A phenylalanine on a β-strand lay in the middle of the site, with a tryptophan two positions before it and several aliphatic side chains and lysines nearby. The site belonged to 50S ribosomal protein L30 from Candidatus Tremblaya phenacola, possibly represented here by a single domain, and the binder was a helical miniprotein of 90 residues. Every structure described here, and every rise, fall or lack of change in affinity, was estimated by computation rather than measured.

Target sequence: MTTYKKILVQLVRSLISVSSKHRAYIRTLGLRKLWSFRIASNNKHTVDLIKKVPYLVKVLNIKHPEGNETK

Starting binder sequence: DEEGLSEEGRRRRRRLQQEYGKLVVDALEKMNEYEAFEEYMEEIVEALIEIDVDKLNEILRKMKDKEAVRAILKDIKELERIAKKIEDAQ

Predicted starting complex, target first:
Amino acid sequence: MTTYKKILVQLVRSLISVSSKHRAYIRTLGLRKLWSFRIASNNKHTVDLIKKVPYLVKVLNIKHPEGNETK
Amino acid sequence: DEEGLSEEGRRRRRRLQQEYGKLVVDALEKMNEYEAFEEYMEEIVEALIEIDVDKLNEILRKMKDKEAVRAILKDIKELERIAKKIEDAQ
Repeated sequence: MTTYKKILVQLVRSLISVSSKHRAYIRTLGLRKLWSFRIASNNKHTVDLIKKVPYLVKVLNIKHPEGNETK
Repeated sequence: DEEGLSEEGRRRRRRLQQEYGKLVVDALEKMNEYEAFEEYMEEIVEALIEIDVDKLNEILRKMKDKEAVRAILKDIKELERIAKKIEDAQ
């Protein structure tokens, strides 16, 4: 079964009127400019950051081959 | 030198990079619909982040499932067009 190892996160709203706290979350995700995107590991830290600013980002789960089955 | 006078060039480059980023995510979304891309997805994403059109095309040439490549070919060609404009805007 393919699992999502990586996620892509894209900034889809302007940060002009956004609180400094939410801008800091976006910066931690590595997003600086509108429509910029980054790939990140699919882990709790990244998911928690996204959950704090769901209206600012688009998330795409990246499918990967099942690595553990090939031993 | 005209480094202080390149503000127009910076704005144009910024708009092109925004257009590129938007198209990249749309293309990746389509690629996620095809199993054929799974093996290559990390390499594809890296090439797109670096705006490395030659690497992207090399990866696509290696793929056996030509129907999957053809399905996203329009998106790839548009990405190449924008990437060239970004390079030329330097």

The starting design met the target with two helices. On the binder's first helix, Gln18 and Lys22 lay against target Trp35, and the backbone of Gly21 formed a hydrogen bond with target Gln10. Binder Val24 and Val25 both touched target Phe37, the central phenylalanine. Further along, binder Glu29 made a salt bridge with target Lys58, and binder Asn32 formed hydrogen bonds with target Asn61 and Lys63. On the second helix, binder Glu38, Met41 and Glu42 rested against the target loop running from Ile62 to Pro65, while binder Val45 met target Ile39 and binder Ile49 met target Phe37. This design served as the running best at the outset, and all changes were made to the binder.

Trial 1 changed Val24 to Arg, and predicted affinity was far lower. The valine on the first helix had rested against target Phe37, whereas with arginine the complex could not be modelled reliably. A long, charged side chain was probably hard to accommodate so close to the aromatic ring, though no dependable structure was available to show it. Val24 stayed in place.

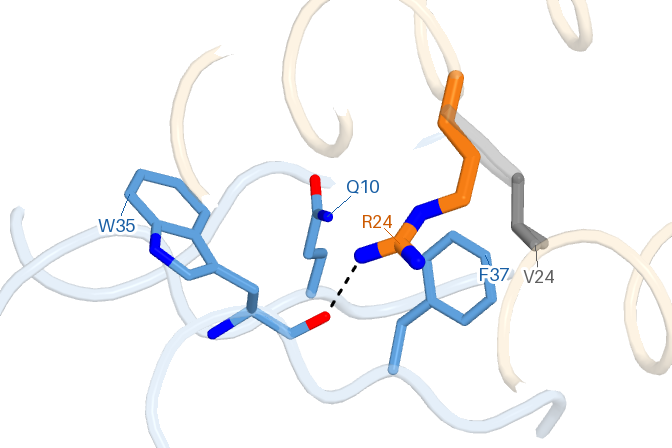
Val24 to Arg beside target Gln10, Trp35 and Phe37, with the old side chain in gray, the new one in orange and the target's residues in blue. Dashes in these pictures mark polar contacts in a single prediction; a bond that most other predictions lack is treated as absent in the text.

Trial 2 combined Gly21 to Asn with Glu38 to Ala, and the pair was expected to enhance affinity. Gly21 had offered only its backbone hydrogen bond to target Gln10. Asparagine instead formed a hydrogen bond with the backbone of target Trp35 and lay against both Trp35 and Phe37. On the second helix, alanine kept the glutamate's contact with target Lys63 but gave up target Pro65. An amide that could reach exposed backbone while covering aromatic surface was a plausible source of the gain, as was alanine's strong preference for helices, but their shares could not be separated. Both changes entered the running best.

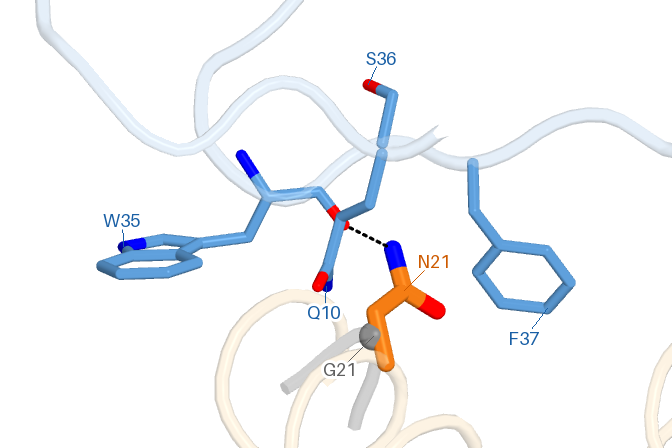
Gly21 to Asn, shown with target Gln10, Trp35, Ser36 and Phe37.

In trial 3, Val25 to Phe together with Met41 to Phe gave a lower predicted affinity. Val25 had sat among target Leu8, Gln10, Phe37 and Lys58, and the larger ring exchanged Phe37 for target Leu60. Binder Phe41 touched target Ile62 just as the methionine had. Elsewhere, the backbone of binder Asn21 gained a hydrogen bond to target Gln10, and binder Leu28 and Asn32 settled against target Leu8 and Leu60, respectively. However, the backbone hydrogen bond from binder Asn32 to target Lys63 disappeared. The added bulk may have nudged the helices out of their earlier fit, and neither change was kept.

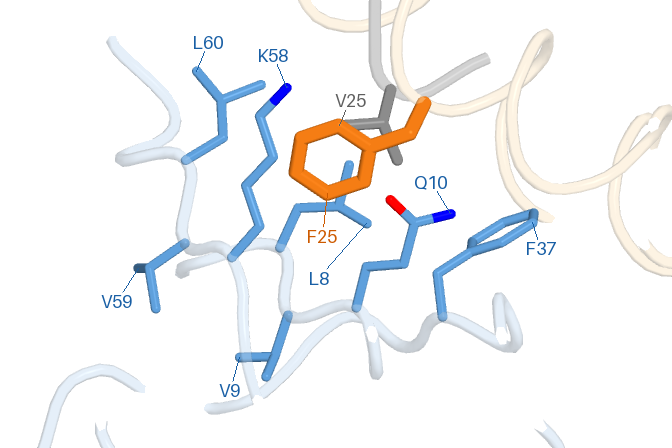
Val25 to Phe among target Leu8, Gln10, Phe37, Lys58 and Leu60.

Met41 to Ile and Ile49 to Arg, made together in trial 4, were expected to reduce affinity. The binder took up a different position on the target. Its residue 41 left target Ile62 for Leu8 and Phe37, while residue 49 left target Phe37 and only grazed Asn61, Lys63 and His64. Putting a charge in place of a hydrophobic neighbor of Phe37 may have unsettled the original arrangement, although the change at 41 could also have contributed. The running best remained that of trial 2.

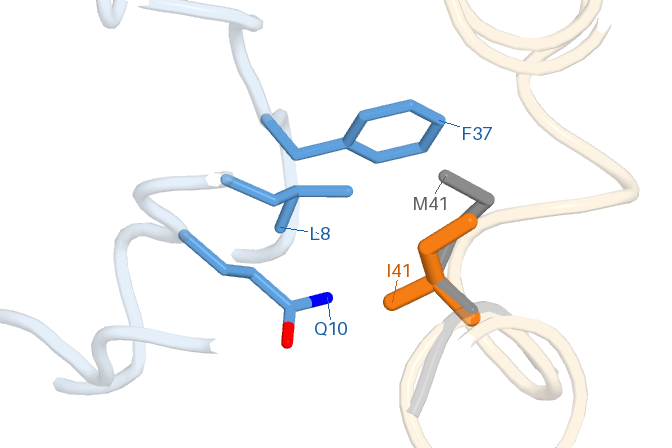
Met41 to Ile near target Leu8, Gln10 and Phe37, with the old binder laid onto the new pose.

Trial 5 paired Ala38 to Glu with Met41 to Ile, and predicted affinity came out lower. The restored glutamate touched target Pro65 again as well as Lys63, and the isoleucine added target His64 to the existing contact with Ile62. As in trial 3, binder Asn32 lost its backbone hydrogen bond to target Lys63. Extra contact with this loop may have come at the expense of that bond, but the loss could not be assigned to either change alone. Both were dropped.

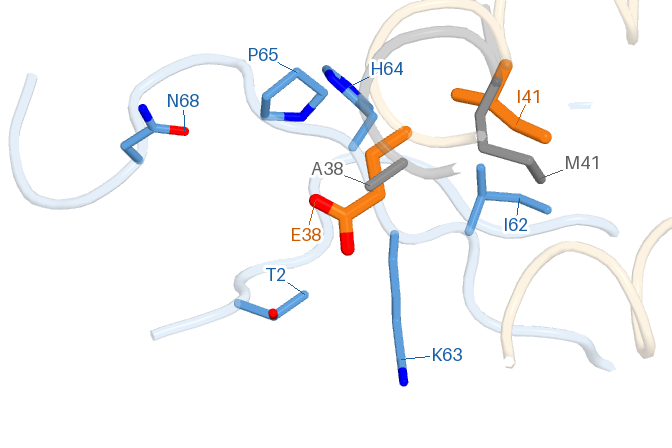
Ala38 to Glu and Met41 to Ile along target Ile62, Lys63, His64 and Pro65.

For Glu35 to Leu, in trial 6, predicted affinity was lower. This glutamate on the binder's second helix had formed a salt bridge with target Lys63 in the running best, while leucine found no lasting partner on the target. The likely cost was the loss of a charge pair with no hydrophobic contact to replace it, so the glutamate was retained.

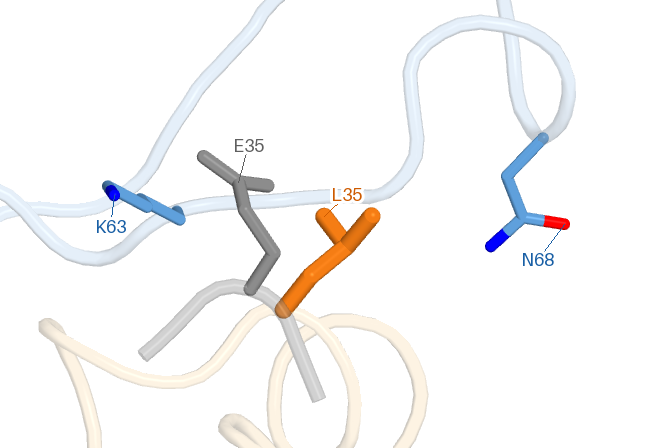
Glu35 to Leu next to target Lys63 and Asn68.

Trial 7 changed Asn21 to Ser, which was expected to reduce affinity. Serine still touched target Trp35 and Phe37 but lacked the hydrogen bond to the Trp35 backbone. Its short side chain presumably could not reach as far as the amide, and would also cover less of the rings. This single change supported asparagine over serine, and Asn21 stayed.

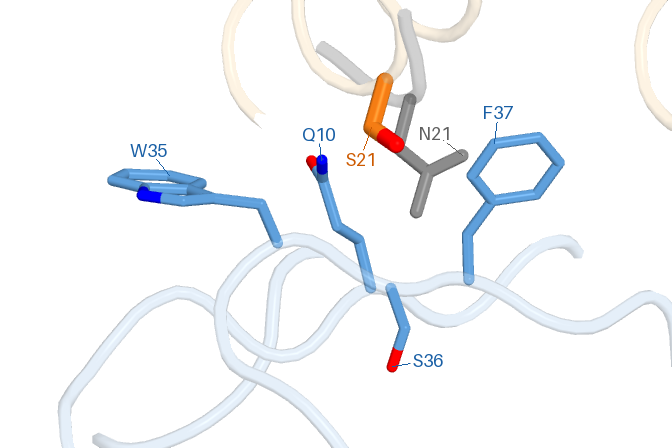
Asn21 to Ser, shown with target Gln10, Trp35, Ser36 and Phe37.

Predicted affinity was lower when trial 8 changed Ala38 to Val. Alanine had touched only target Lys63, and valine extended the contact to His64 and Pro65. As with glutamate at this position, reaching more of the loop brought no apparent benefit. The loop may have been better suited to a small neighbor, and a β-branched residue such as valine is also less comfortable in a helix. Ala38 was kept.

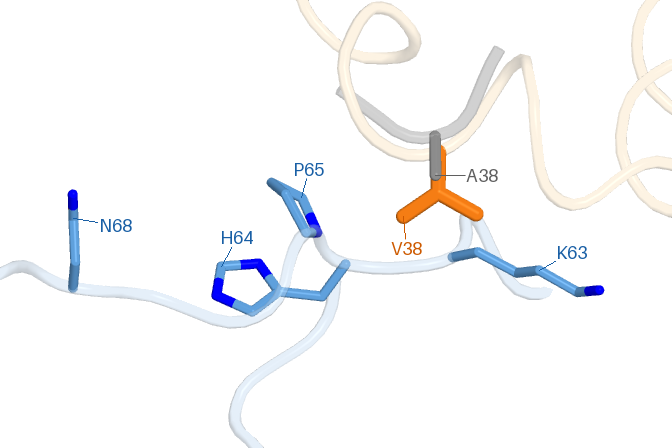
Ala38 to Val beside target Lys63, His64, Pro65 and Asn68.

Trial 9 changed Val45 to Ile, and predicted affinity was higher. Both side chains projected from the binder's second helix onto target Ile39, so the partner was unchanged. Isoleucine's extra carbon probably filled this hydrophobic contact more completely while preserving the branched shape. Ile45 joined the running best.

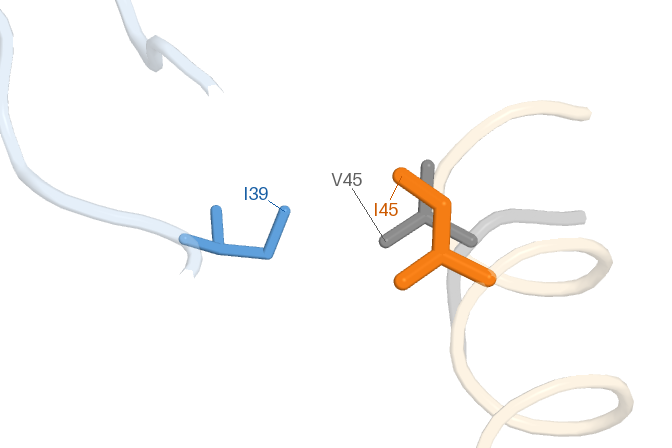
Val45 to Ile against target Ile39.

Trial 10 brought together Tyr20 to Phe and Val24 to Ser, with a higher predicted affinity as the result. Neither aromatic residue at binder position 20 had a persistent contact with the target, and Ser24 touched target Phe37 as valine had. The differences appeared on the binder's second helix, where Ile45 now reached target Leu8 and Phe37, and Leu48 also came against Phe37. A smaller residue at 24 may have let that helix close in on the ring, a reading consistent with the result for arginine in trial 1. Removing the tyrosine hydroxyl might also have adjusted the binder's own packing. The two changes were carried forward together.

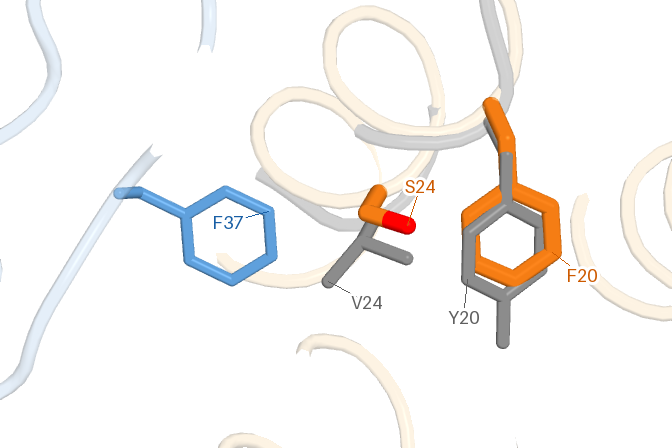
Val24 to Ser and Tyr20 to Phe, drawn with target Phe37.

Asp1 to Ser, the change in trial 11, was expected to enhance affinity. Neither residue, at the tip of the binder's N-terminal loop, held a contact with the target, so the contacts did not explain the result. Ser1 became part of the running best.

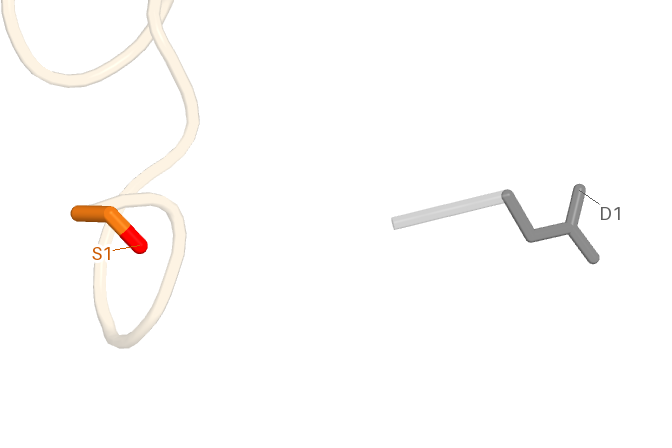
Asp1 to Ser, with the old binder laid onto the new pose and no target residue close enough to draw.

Trial 12 changed Glu33 to Gln and left predicted affinity about the same. At the end of the binder's first helix, both residues only brushed target Lys63. Unlike binder Glu35, this glutamate had no salt bridge to lose, which probably explained why its charge mattered little. The change was not adopted.

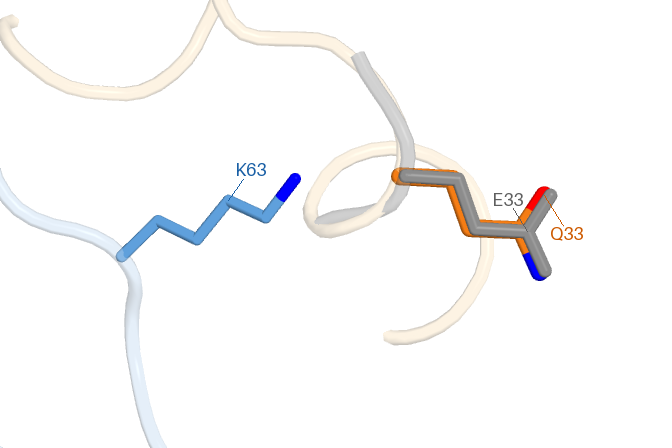
Glu33 to Gln near target Lys63.

With Ile82 to Leu in trial 13, predicted affinity was essentially unchanged. The position lay on the binder's fourth helix, and neither of these similar hydrophobic residues engaged the target. The running best kept Ile82.

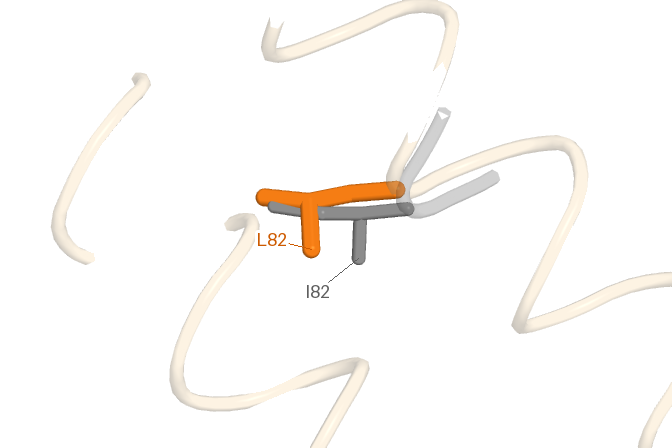
Ile82 to Leu, with no target residue close enough to draw.

Trial 14 combined Val25 to Phe with Leu28 to Lys and was expected to reduce affinity sharply. On the binder's first helix, Val25 had fitted among target Leu8, Gln10, Phe37 and Lys58, and Leu28 had lightly touched target Leu8, Phe37 and Leu60. No trustworthy placement emerged for the variant. A bulky ring in a snug space and a positive charge facing hydrophobic residues could each have been responsible. Phe25 had also featured in the loss in trial 3, but was never tried alone. Both changes were discarded.

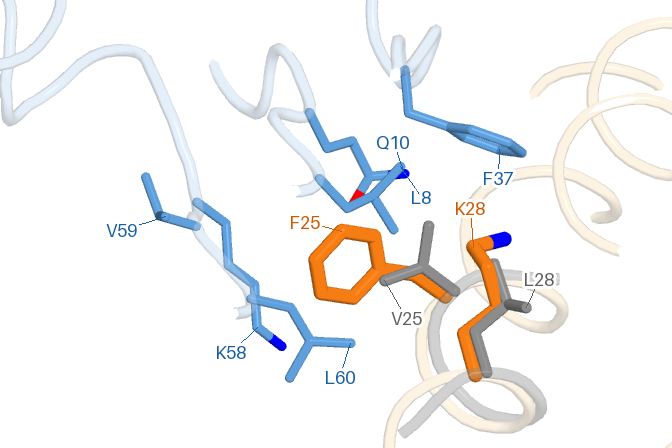
Val25 to Phe and Leu28 to Lys facing target Leu8, Gln10, Phe37, Lys58 and Leu60.

In trial 15, Ile51 to Arg and Asp75 to Glu made little difference to predicted affinity. These positions, in a binder loop and on the fourth helix, had no sustained target contact before or after. The hydrogen bond from binder Asn21 to the backbone of target Trp35, missing from the running best by this stage, reappeared without an evident benefit. Neither change was carried forward.

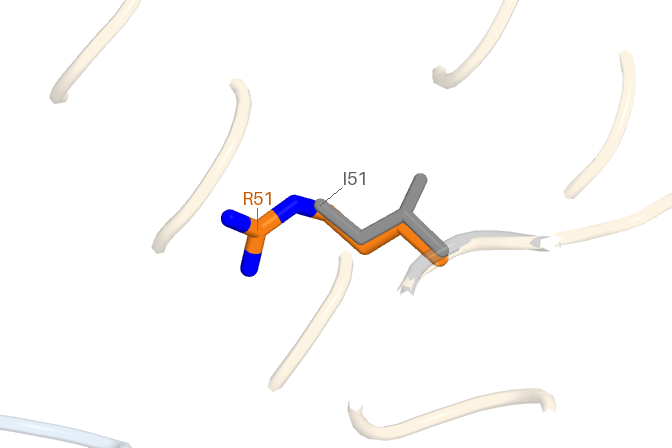
Ile51 to Arg, with no target residue close enough to draw.

Trial 16 changed Ala89 to Leu, and predicted affinity held roughly level. Near the end of the binder's fourth helix, neither side chain found a partner on the target, so the added hydrophobic surface apparently went unused. Ala89 was left as it was.

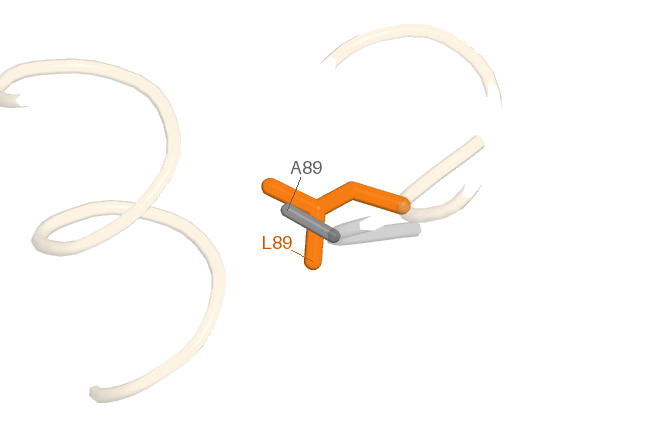
Ala89 to Leu, with no target residue close enough to draw.

The best design overall was the one from trial 11, carrying Asp1 to Ser, Tyr20 to Phe, Gly21 to Asn, Val24 to Ser, Glu38 to Ala and Val45 to Ile. Its predicted affinity was far higher than that of the starting design, and its interface was modelled with confidence.

Final binder sequence: SEEGLSEEGRRRRRRLQQEFNKLSVDALEKMNEYEAFAEYMEEIIEALIEIDVDKLNEILRKMKDKEAVRAILKDIKELERIAKKIEDAQ

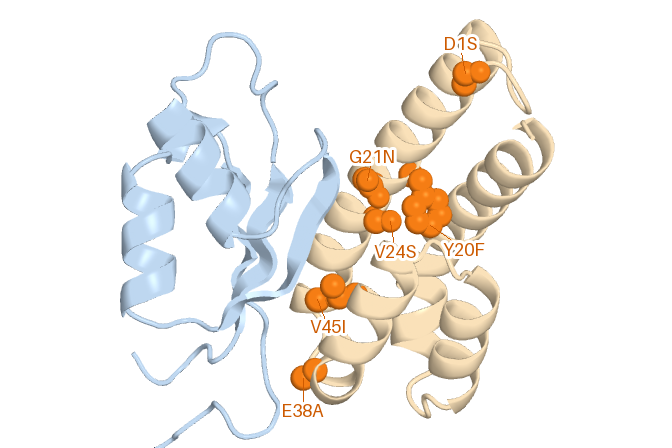
The whole final complex, with the target in pale blue, the binder in pale orange and the side chains that differ from the start as orange spheres.

Taken together, the predictions favored a binder that enclosed target Phe37 between two helices with closely fitting, uncharged side chains. The first helix supplied Asn21, a small residue at 24 and a compact Val25, and the second supplied hydrophobic Ile45, Leu48 and Ile49. Isoleucine was preferred to valine at 45, and in the final model it spanned target Leu8, Phe37, Ile39 and Ile62. Binder Gln18, Asn21 and Lys22 covered target Trp35. Asparagine was preferred to serine at 21, although its hydrogen bond to the Trp35 backbone came and went and was absent from the final model.

Around this core, the predictions favored polar partners for the target's lysines and exposed backbone. Binder Glu29 paired with target Lys58, and binder Asn32 formed hydrogen bonds with the backbone of target Asn61 and Lys63. Glutamate was preferred to leucine at binder position 35, though its salt bridge to target Lys63 was not evident in the final model. Beside the target loop, the favored design had a small alanine at 38 and a flexible methionine at 41.

The predictions argued against arginine at binder position 24 and valine at 38. They also cautioned against phenylalanine at 25, a positive charge at 28 or 49, glutamate at 38, and phenylalanine or isoleucine at 41, though each of these was seen only alongside another change. Changes away from the interface were mostly neutral, apart from the unexplained gain with Ser1. At the interface, touching more target residues was not enough, and the modelled fit around Phe37 appeared to matter more than added bulk.